# Fitting a minibinder to the loops and strands of a cupin

How does a helix grip a surface that mixes greasy side chains with exposed backbone? The side chains favor burial, while backbone amides and carbonyls need new hydrogen-bond partners once water is pushed aside. That is the problem posed by this target, a cupin from unclassified Opitutaceae, to a 92-residue minibinder.

Target sequence: MPQSSYTLPEDHTAFLARKIHDDRRLECIVALVGPGGGRIADHAHAHDHLIYVIDGSVTVRFDGNDIVVGKDQTLLVPAGTLHAIRNPDHVAAARIVRIEIRG

Starting binder: LKELIDYAENFVRKEQKEHPDIFPFESEEAMENLVLMLVQAMMNGGYDKEQFVNLFKSFTKVEKFSKKDKKIIENLYDELKKAVKEYKKKNR

The predicted pose of the binder on its target:
């Protein structure tokens, strides 16, 4: 029976996530971000995380500033930093990897 | 939310039977991913029709839909918008 390997995380719109690795040292998620999609409200994590963009682009809002992360680029978001990942494009979807670094 | 996902999936499958070449998905999973994203988007902030159509482009190999095919997608938008509204009323 076919079914999606992606899930619908809370507090997101047009954002599918698939956990591909999870242990005590790190978590790795692949996400599909539709046009205009992403996290609805700013959020902080207890750990550092790295964002890598596979395709398309996203913006990451840091303390009222928007940082563009494009294809094959990365951005490290420090623990405790309020942020939101959004895809501002009206047409193109984005694909990203998010790696949470725990220890 | 299962109800809305099933509703949207059934709508897409019905249109595929009537218009076999409209949605050339790579797999059942690709179609399911589109359905999940459409429902989430309509529930959580609403896509407009253009964004809705563009999401279909992201999940199929179609670069430009014919007027007829675009109209079918726009009809799905209208029906899903109604279904989301009814769902929210029932789950107040």

All structures and outcomes here are computed predictions, untested by experiment.

The starting binder lays its second helix across target L8, the H12 to L16 stretch and L32, with a loop and its third helix adding contacts. Each variant is made from the best design so far, called the parent, and compared with it. Replacements always refer to the binder.

## E29→K and Q40→M

What happens when helix 2 takes a charge reversal and a methionine?

Prediction: The variant comes out far behind, with no reliable binding pose. In the parent, E29 hydrogen-bonds to target S5, and Q40 to the backbone of target A14 and F15. Methionine cannot reproduce those backbone bonds, although either replacement could be responsible.

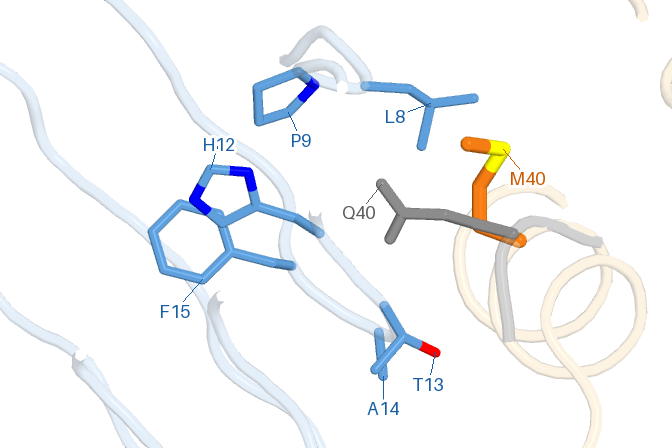
Q40→M overlaid on the parent's pose, with the old side chain gray, the new one orange, and target residues including A14 and F15 blue. Each close-up shows one of several predicted models, with close polar atoms joined by dashes; some don't hold up in repeat predictions, and the text doesn't count them.

## L36→V, M37→H and Y47→S

Can smaller or more polar residues serve at these positions?

Prediction: This design is far inferior by the score and has no dependable pose. The parent's L36 and M37 cover target L8, L16 and L32, while its Y47 rests against target A14 and P35. Together, the replacements probably remove too much nonpolar contact.

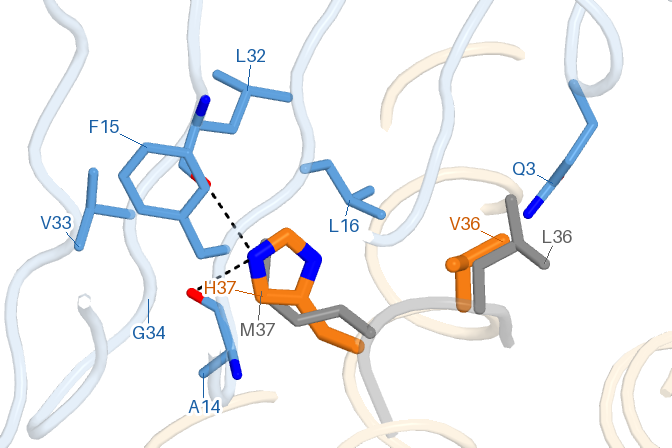
M37→H and L36→V beside target A14, F15, L16 and L32.

## N33→F, Q40→W and Y47→K

What if helix 2 gains aromatic rings while the following loop loses one?

Prediction: A much weaker binder is expected, and its placement is uncertain. Binder N33 gives up the amide that bonds to target S4, Q40 its backbone-binding amide, and Y47 the ring against target P35. Crowding and unpaired polar groups are both plausible causes.

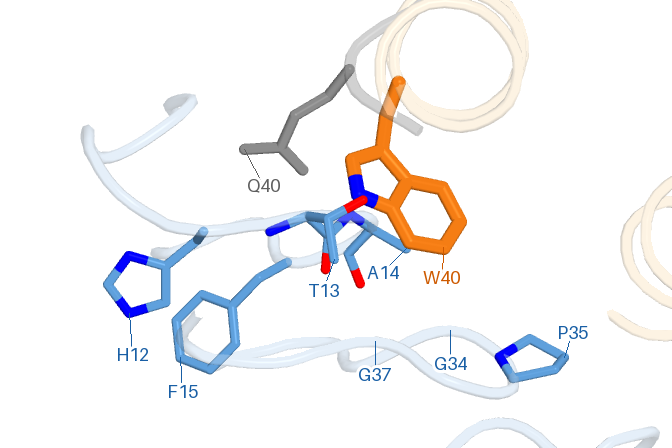
Q40→W overlaid on the parent's pose near target T13, A14 and F15.

## Q40→L and A41→S

Can neighboring positions trade polar and nonpolar character?

Prediction: The pair falls far behind, and no clear pose emerges. The parent's Q40 and A41 both meet target A14. Leucine is close to glutamine in size but cannot hydrogen-bond through its side chain, and a serine next door apparently does not compensate.

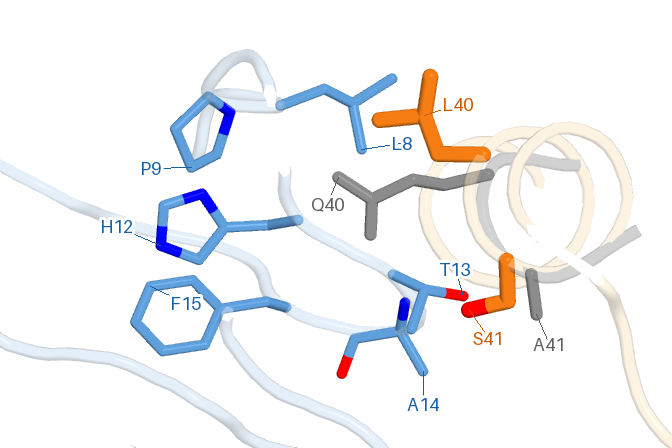
Q40→L and A41→S on the parent's pose, with target L8, T13, A14 and F15.

## L36→F and M37→K

How do a ring and a positive charge fare in mid-helix?

Prediction: Binding is expected to be much weaker, with no trustworthy pose. The parent's L36 and M37 share target L16, and M37 also reaches target L32. Burying lysine's charge among those leucines is probably costly, though phenylalanine's bulk may contribute.

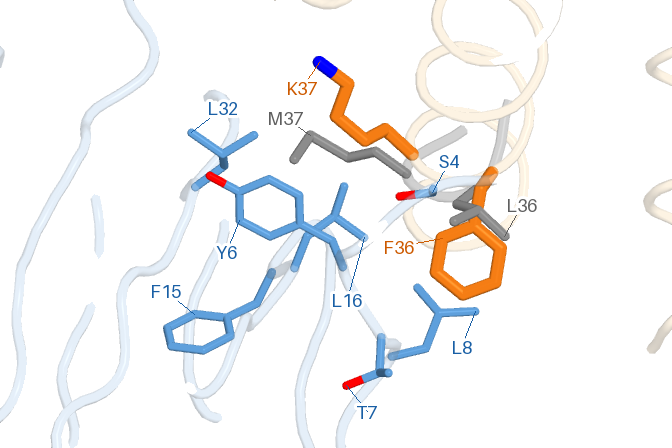
M37→K and L36→F on the parent's pose, with target L8, L16 and L32.

## E29→S and N44→D

What follows from removing an acid at one end of helix 2 and adding one at the other?

Prediction: The variant is far inferior by the score and cannot be placed reliably. Serine may be too short to replace binder E29 at target S5. Aspartate cannot donate a hydrogen bond, which may matter where binder N44 meets the backbone of target H12.

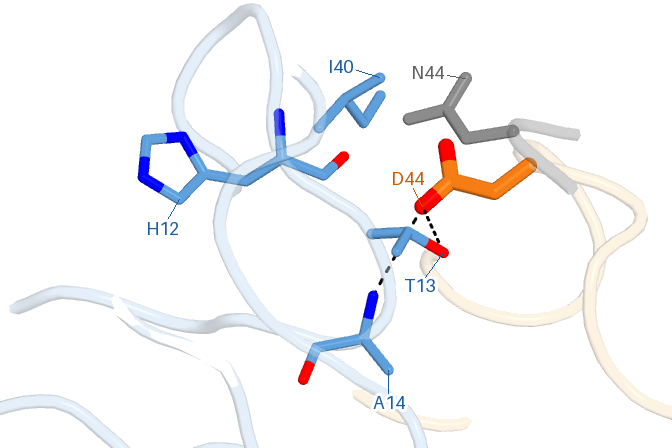
N44→D near target H12, T13, A14 and I40.

## D6→N and E9→Y

What do neutral replacements for two acids in helix 1 do?

Prediction: This variant comes out ahead and becomes the parent. Neither acid has a lasting target contact, whereas the new N6 bonds to the backbone of target M1, and Y9 lies against target M1 and P2. Binder G45 and Y47 also gain hydrogen bonds, though Y47 loses some packing. Engaging the target's N-terminus probably helps, but the replacements cannot be credited separately.

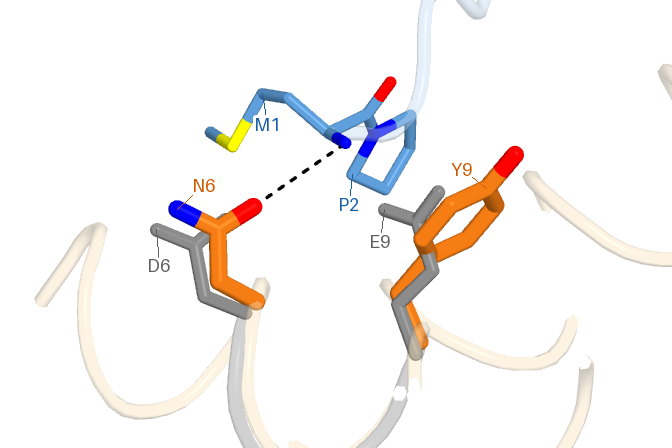
E9→Y and D6→N beside target M1 and P2.

## L36→A and Y47→T

How does the design respond to trimming two large side chains?

Prediction: It comes out about level, so the parent stays. Binder A36 keeps target L16 but loses L8, and T47 lacks tyrosine's bonds to the target backbone from P35 to G37. New bonds from binder N44 to target P9 and binder Q51 to target P35 may offset the losses.

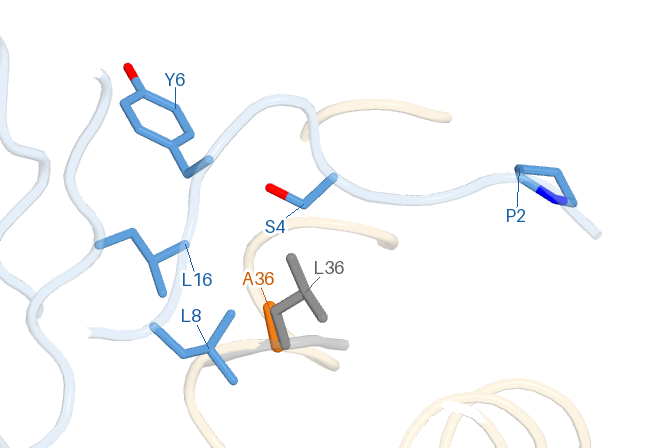
L36→A with target Y6, L8 and L16.

## S58→T and F59→L

What about two conservative replacements in helix 3?

Prediction: The result is far inferior by the score. Binder T58 keeps target P35 and adds contacts with V91 and A93. Position 59 loses a glancing contact with target L32, and binder G45 loses its bond to target T13. These modest shifts do not explain so large a drop.

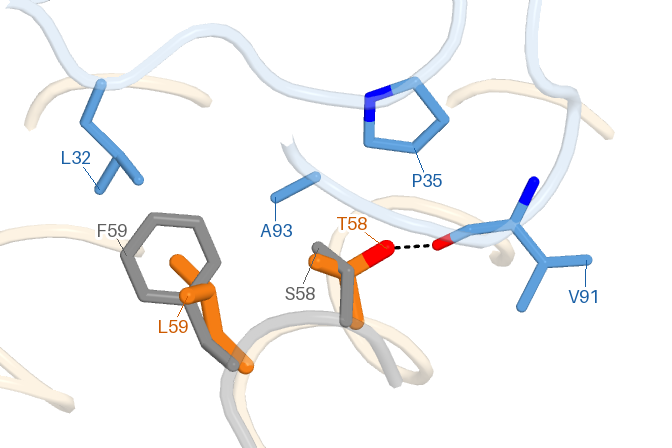
S58→T and F59→L with target L32, P35, V91 and A93.

## N33→D, Q40→E and L55→S

Can acids stand in for amides, alongside a serine in helix 3?

Prediction: The combination lands far behind. Binder D33 still bonds to target S4 but leaves L16 and L32, while E40 keeps the backbone bonds to target A14 and F15 but not P9. Binder S55 only grazes target P35, and Y47 loses bonds to target G36 and G37. Partly burying the new charges may add to the cost.

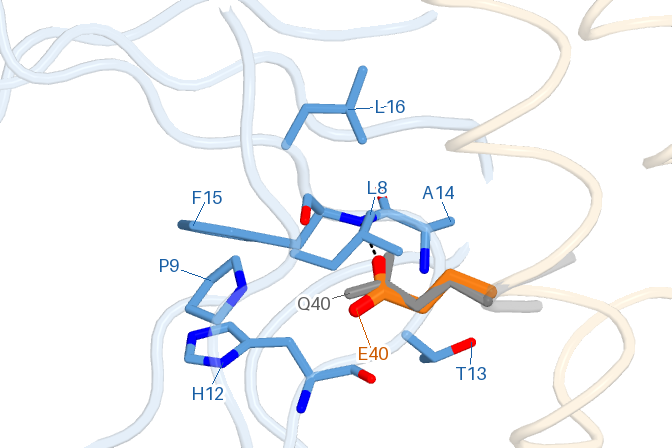
Q40→E with target L8, P9, T13, A14 and F15.

## L36→M and N44→S

Does it matter if one side chain lengthens and another shortens?

Prediction: The score is essentially unchanged, and the parent is kept. Binder M36 retains target L8 and L16 and adds S4 and T7. Position 44 trades the backbone of target H12 for a bond to T13. Helix 1 loses contacts with target M1, perhaps cancelling any gain.

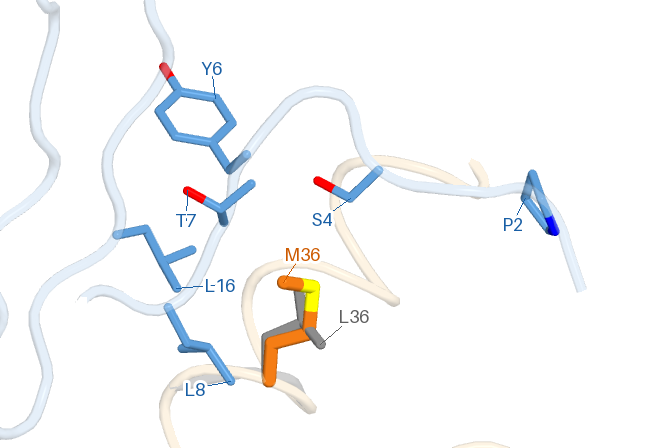
L36→M with target S4, T7, L8 and L16.

## E29→I, E32→A and A41→W

What if helix 2 becomes more hydrophobic?

Prediction: The variant is expected to bind much more weakly, and its pose is unresolved. The parent's glutamates hydrogen-bond along target Q3 to S5, which nonpolar side chains cannot do. Tryptophan may also be too large where binder A41 skims target T13 and A14.

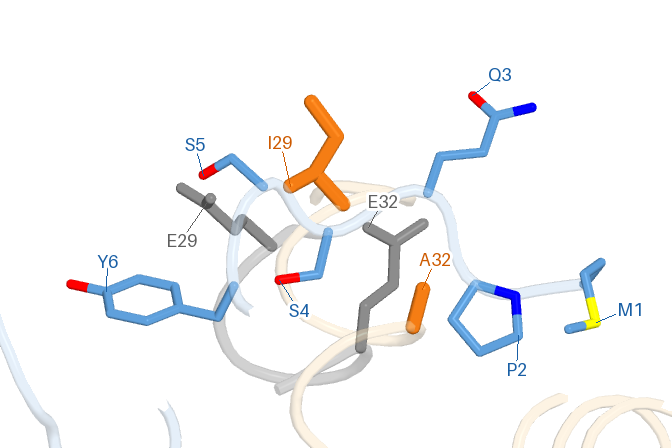
E32→A and E29→I on the parent's pose, beside target M1 to Y6.

## N6→R and M37→Q

How do arginine in helix 1 and glutamine in helix 2 perform?

Prediction: They come out far behind, without a credible pose. The parent's N6 bonds to target M1, and its M37 nestles among target A14, L16, L32 and G34. Glutamine has similar reach, but its amide probably suits that greasy patch poorly. Arginine's share is unknown.

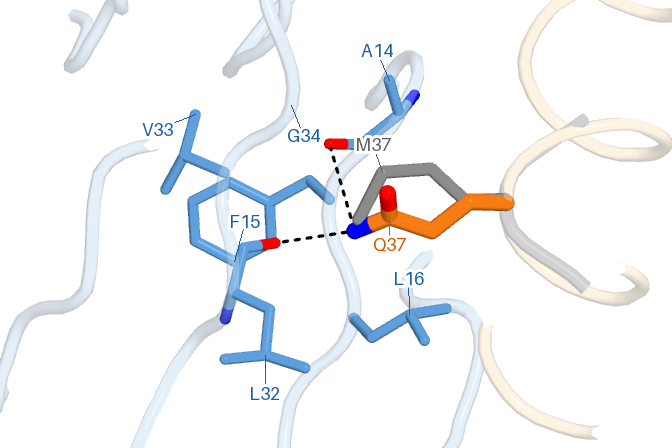
M37→Q with target A14, L16, L32 and G34.

## Y9→L and E29→K

What do leucine and lysine bring to the target's N-terminal segment?

Prediction: This design is far inferior by the score, and no firm pose is found. It loses the binder ring against target M1 and P2 and the carboxylate bonded to target S5. Lysine cannot replace glutamate as a hydrogen-bond acceptor, so both changes may loosen this end.

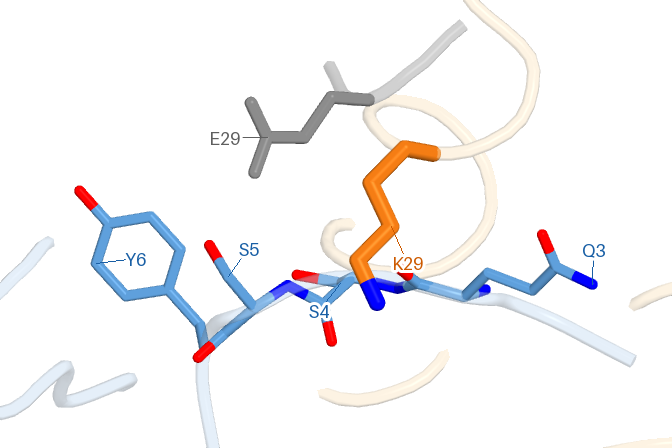
E29→K on the parent's pose near target Q3, S4, S5 and Y6.

## Q40→Y and S58→M

How does the interface take larger residues on helices 2 and 3?

Prediction: Much weaker binding is expected, with no settled placement. The parent's Q40 bonds to the backbone of target P9, A14 and F15, an arrangement a rigid tyrosine is unlikely to copy. Methionine may also crowd the spot where binder S58 meets target P35.

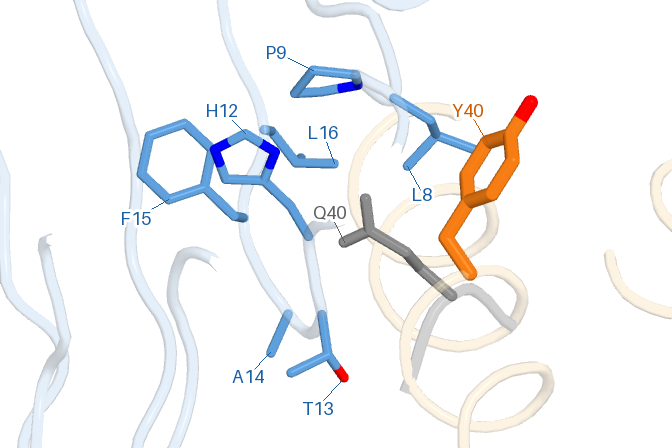
Q40→Y on the parent's pose, with target P9, T13, A14 and F15.

## N6→D, E32→S and A41→V

What if position 6 reverts to aspartate while 32 shrinks and 41 grows?

Prediction: The variant is superior by the score, and all three replacements carry forward. Binder V41 packs against target A14, which alanine only brushes. Binder S32 keeps the bond to target Q3 but not S4, and D6 loses the bond to target M1. Helix 3 gains contacts with target P35 and A93. A snugger fit at valine may outweigh the lost bonds, though its effect is not isolated.

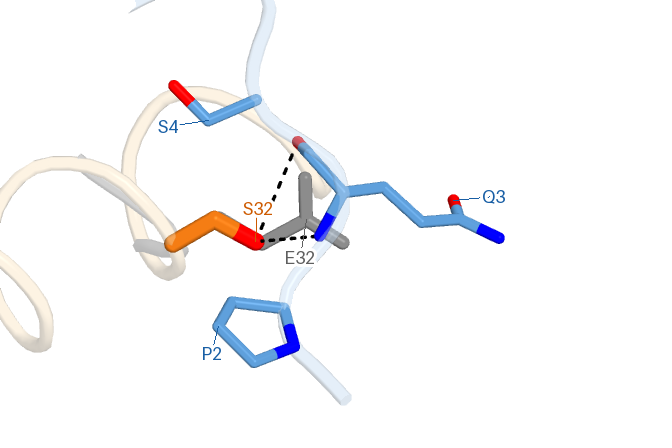
E32→S beside target P2, Q3 and S4.

## I5→A and S58→K

What comes of a shorter residue in helix 1 and a longer one in helix 3?

Prediction: The pair finishes far behind. Binder position 5 shifts from target P2 to M1, and S32 loses its bond to target Q3. Binder K58 touches target A93 but lacks serine's contact with P35 and backbone bonds to V91 and A93. Either end could account for the decline.

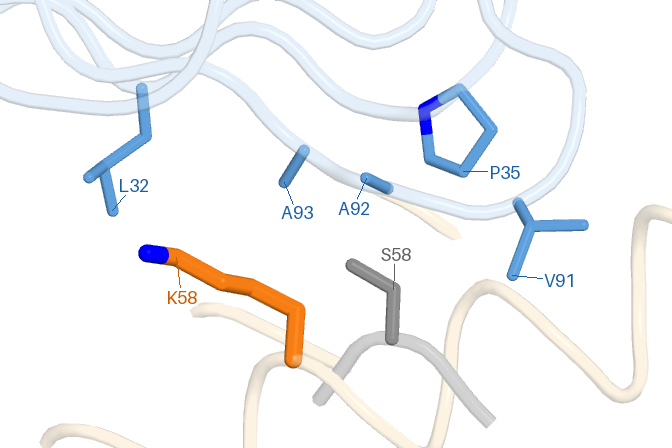
S58→K with target P35, V91 and A93.

## P24→K and G46→D

Do charged residues in the binder's loops make a difference?

Prediction: A stronger binder is expected, and it becomes the parent. Position 24 makes no persistent target contact before or after. Unlike glycine, binder D46 touches and hydrogen-bonds to target T13, which also gains a bond from binder N44. That points to D46, although an indirect contribution from K24 remains possible.

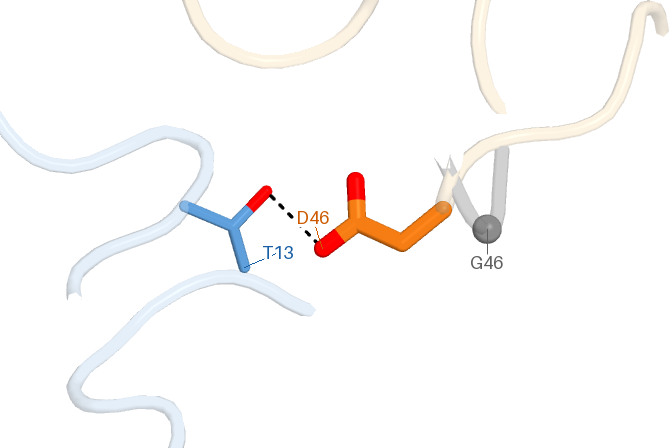
G46→D beside target T13.

## D6→Y and L36→V

How does a new tyrosine combine with a shorter branched side chain?

Prediction: This variant comes out far behind. Binder Y6 adds target P2 to its M1 contact, while V36 keeps target L8 but loses L16. Size alone seems an unlikely cause, since a variant with alanine at 36 holds level. The lost L16 contact, valine's lower helix propensity or the tyrosine could each matter.

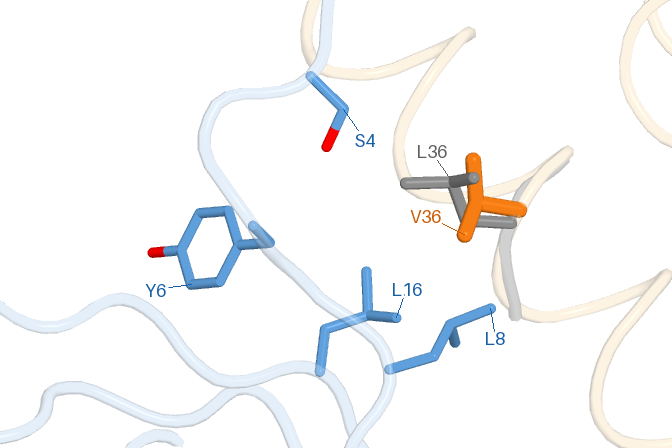
L36→V with target S4, Y6, L8 and L16.

## The resulting design: E9→Y, P24→K, E32→S, A41→V and G46→D

The best design is the parent formed by P24→K and G46→D. It comes out far ahead of the start in the prediction and has a confidently modelled interface. Position 6 ends as its original aspartate.

Final binder: LKELIDYAYNFVRKEQKEHPDIFKFESEEAMSNLVLMLVQVMMNGDYDKEQFVNLFKSFTKVEKFSKKDKKIIENLYDELKKAVKEYKKKNR

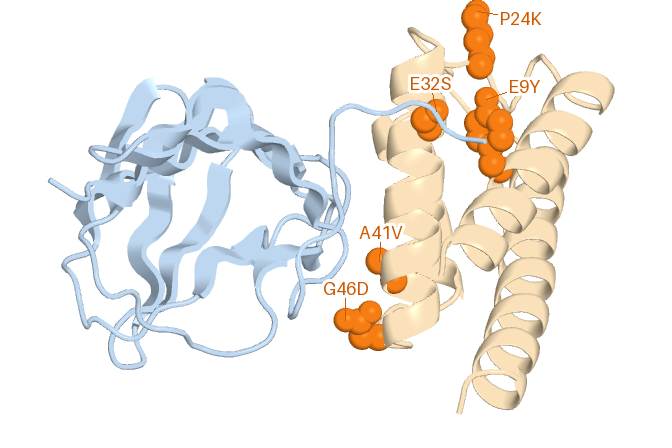
The whole final complex, with the target pale blue, the binder pale orange, and side chains that differ from the start as orange spheres.

## What this target wants from a binder

Every variant combines replacements, so preferences at single positions are inferences. At the center, the predictions favor nonpolar binder residues against target L8, A14, L16 and L32: methionine at 37, a compact valine at 41, and a residue at 36 that touches target L16, as leucine, methionine and alanine do. Beside them, they favor glutamine at 40, whose neutral amide pairs with the backbone of target A14 and F15.

Around the rim, they favor binder Y9 against target M1 and P2, and hydrogen-bonding E29, S32 and N33 along target Q3 to S5. Binder D46 suits target T13, and a small serine at 58 suits target P35. Binder N44 and Y47 add backbone bonds, but each can be replaced in some combinations.

The predictions disfavor variants with polar or charged residues at 37, tryptophan at 41, valine at 36, larger residues at 58, or any tested substitute for E29 or Q40. Overall, they favor keeping the central methionine and glutamine while extending the interface at its edges.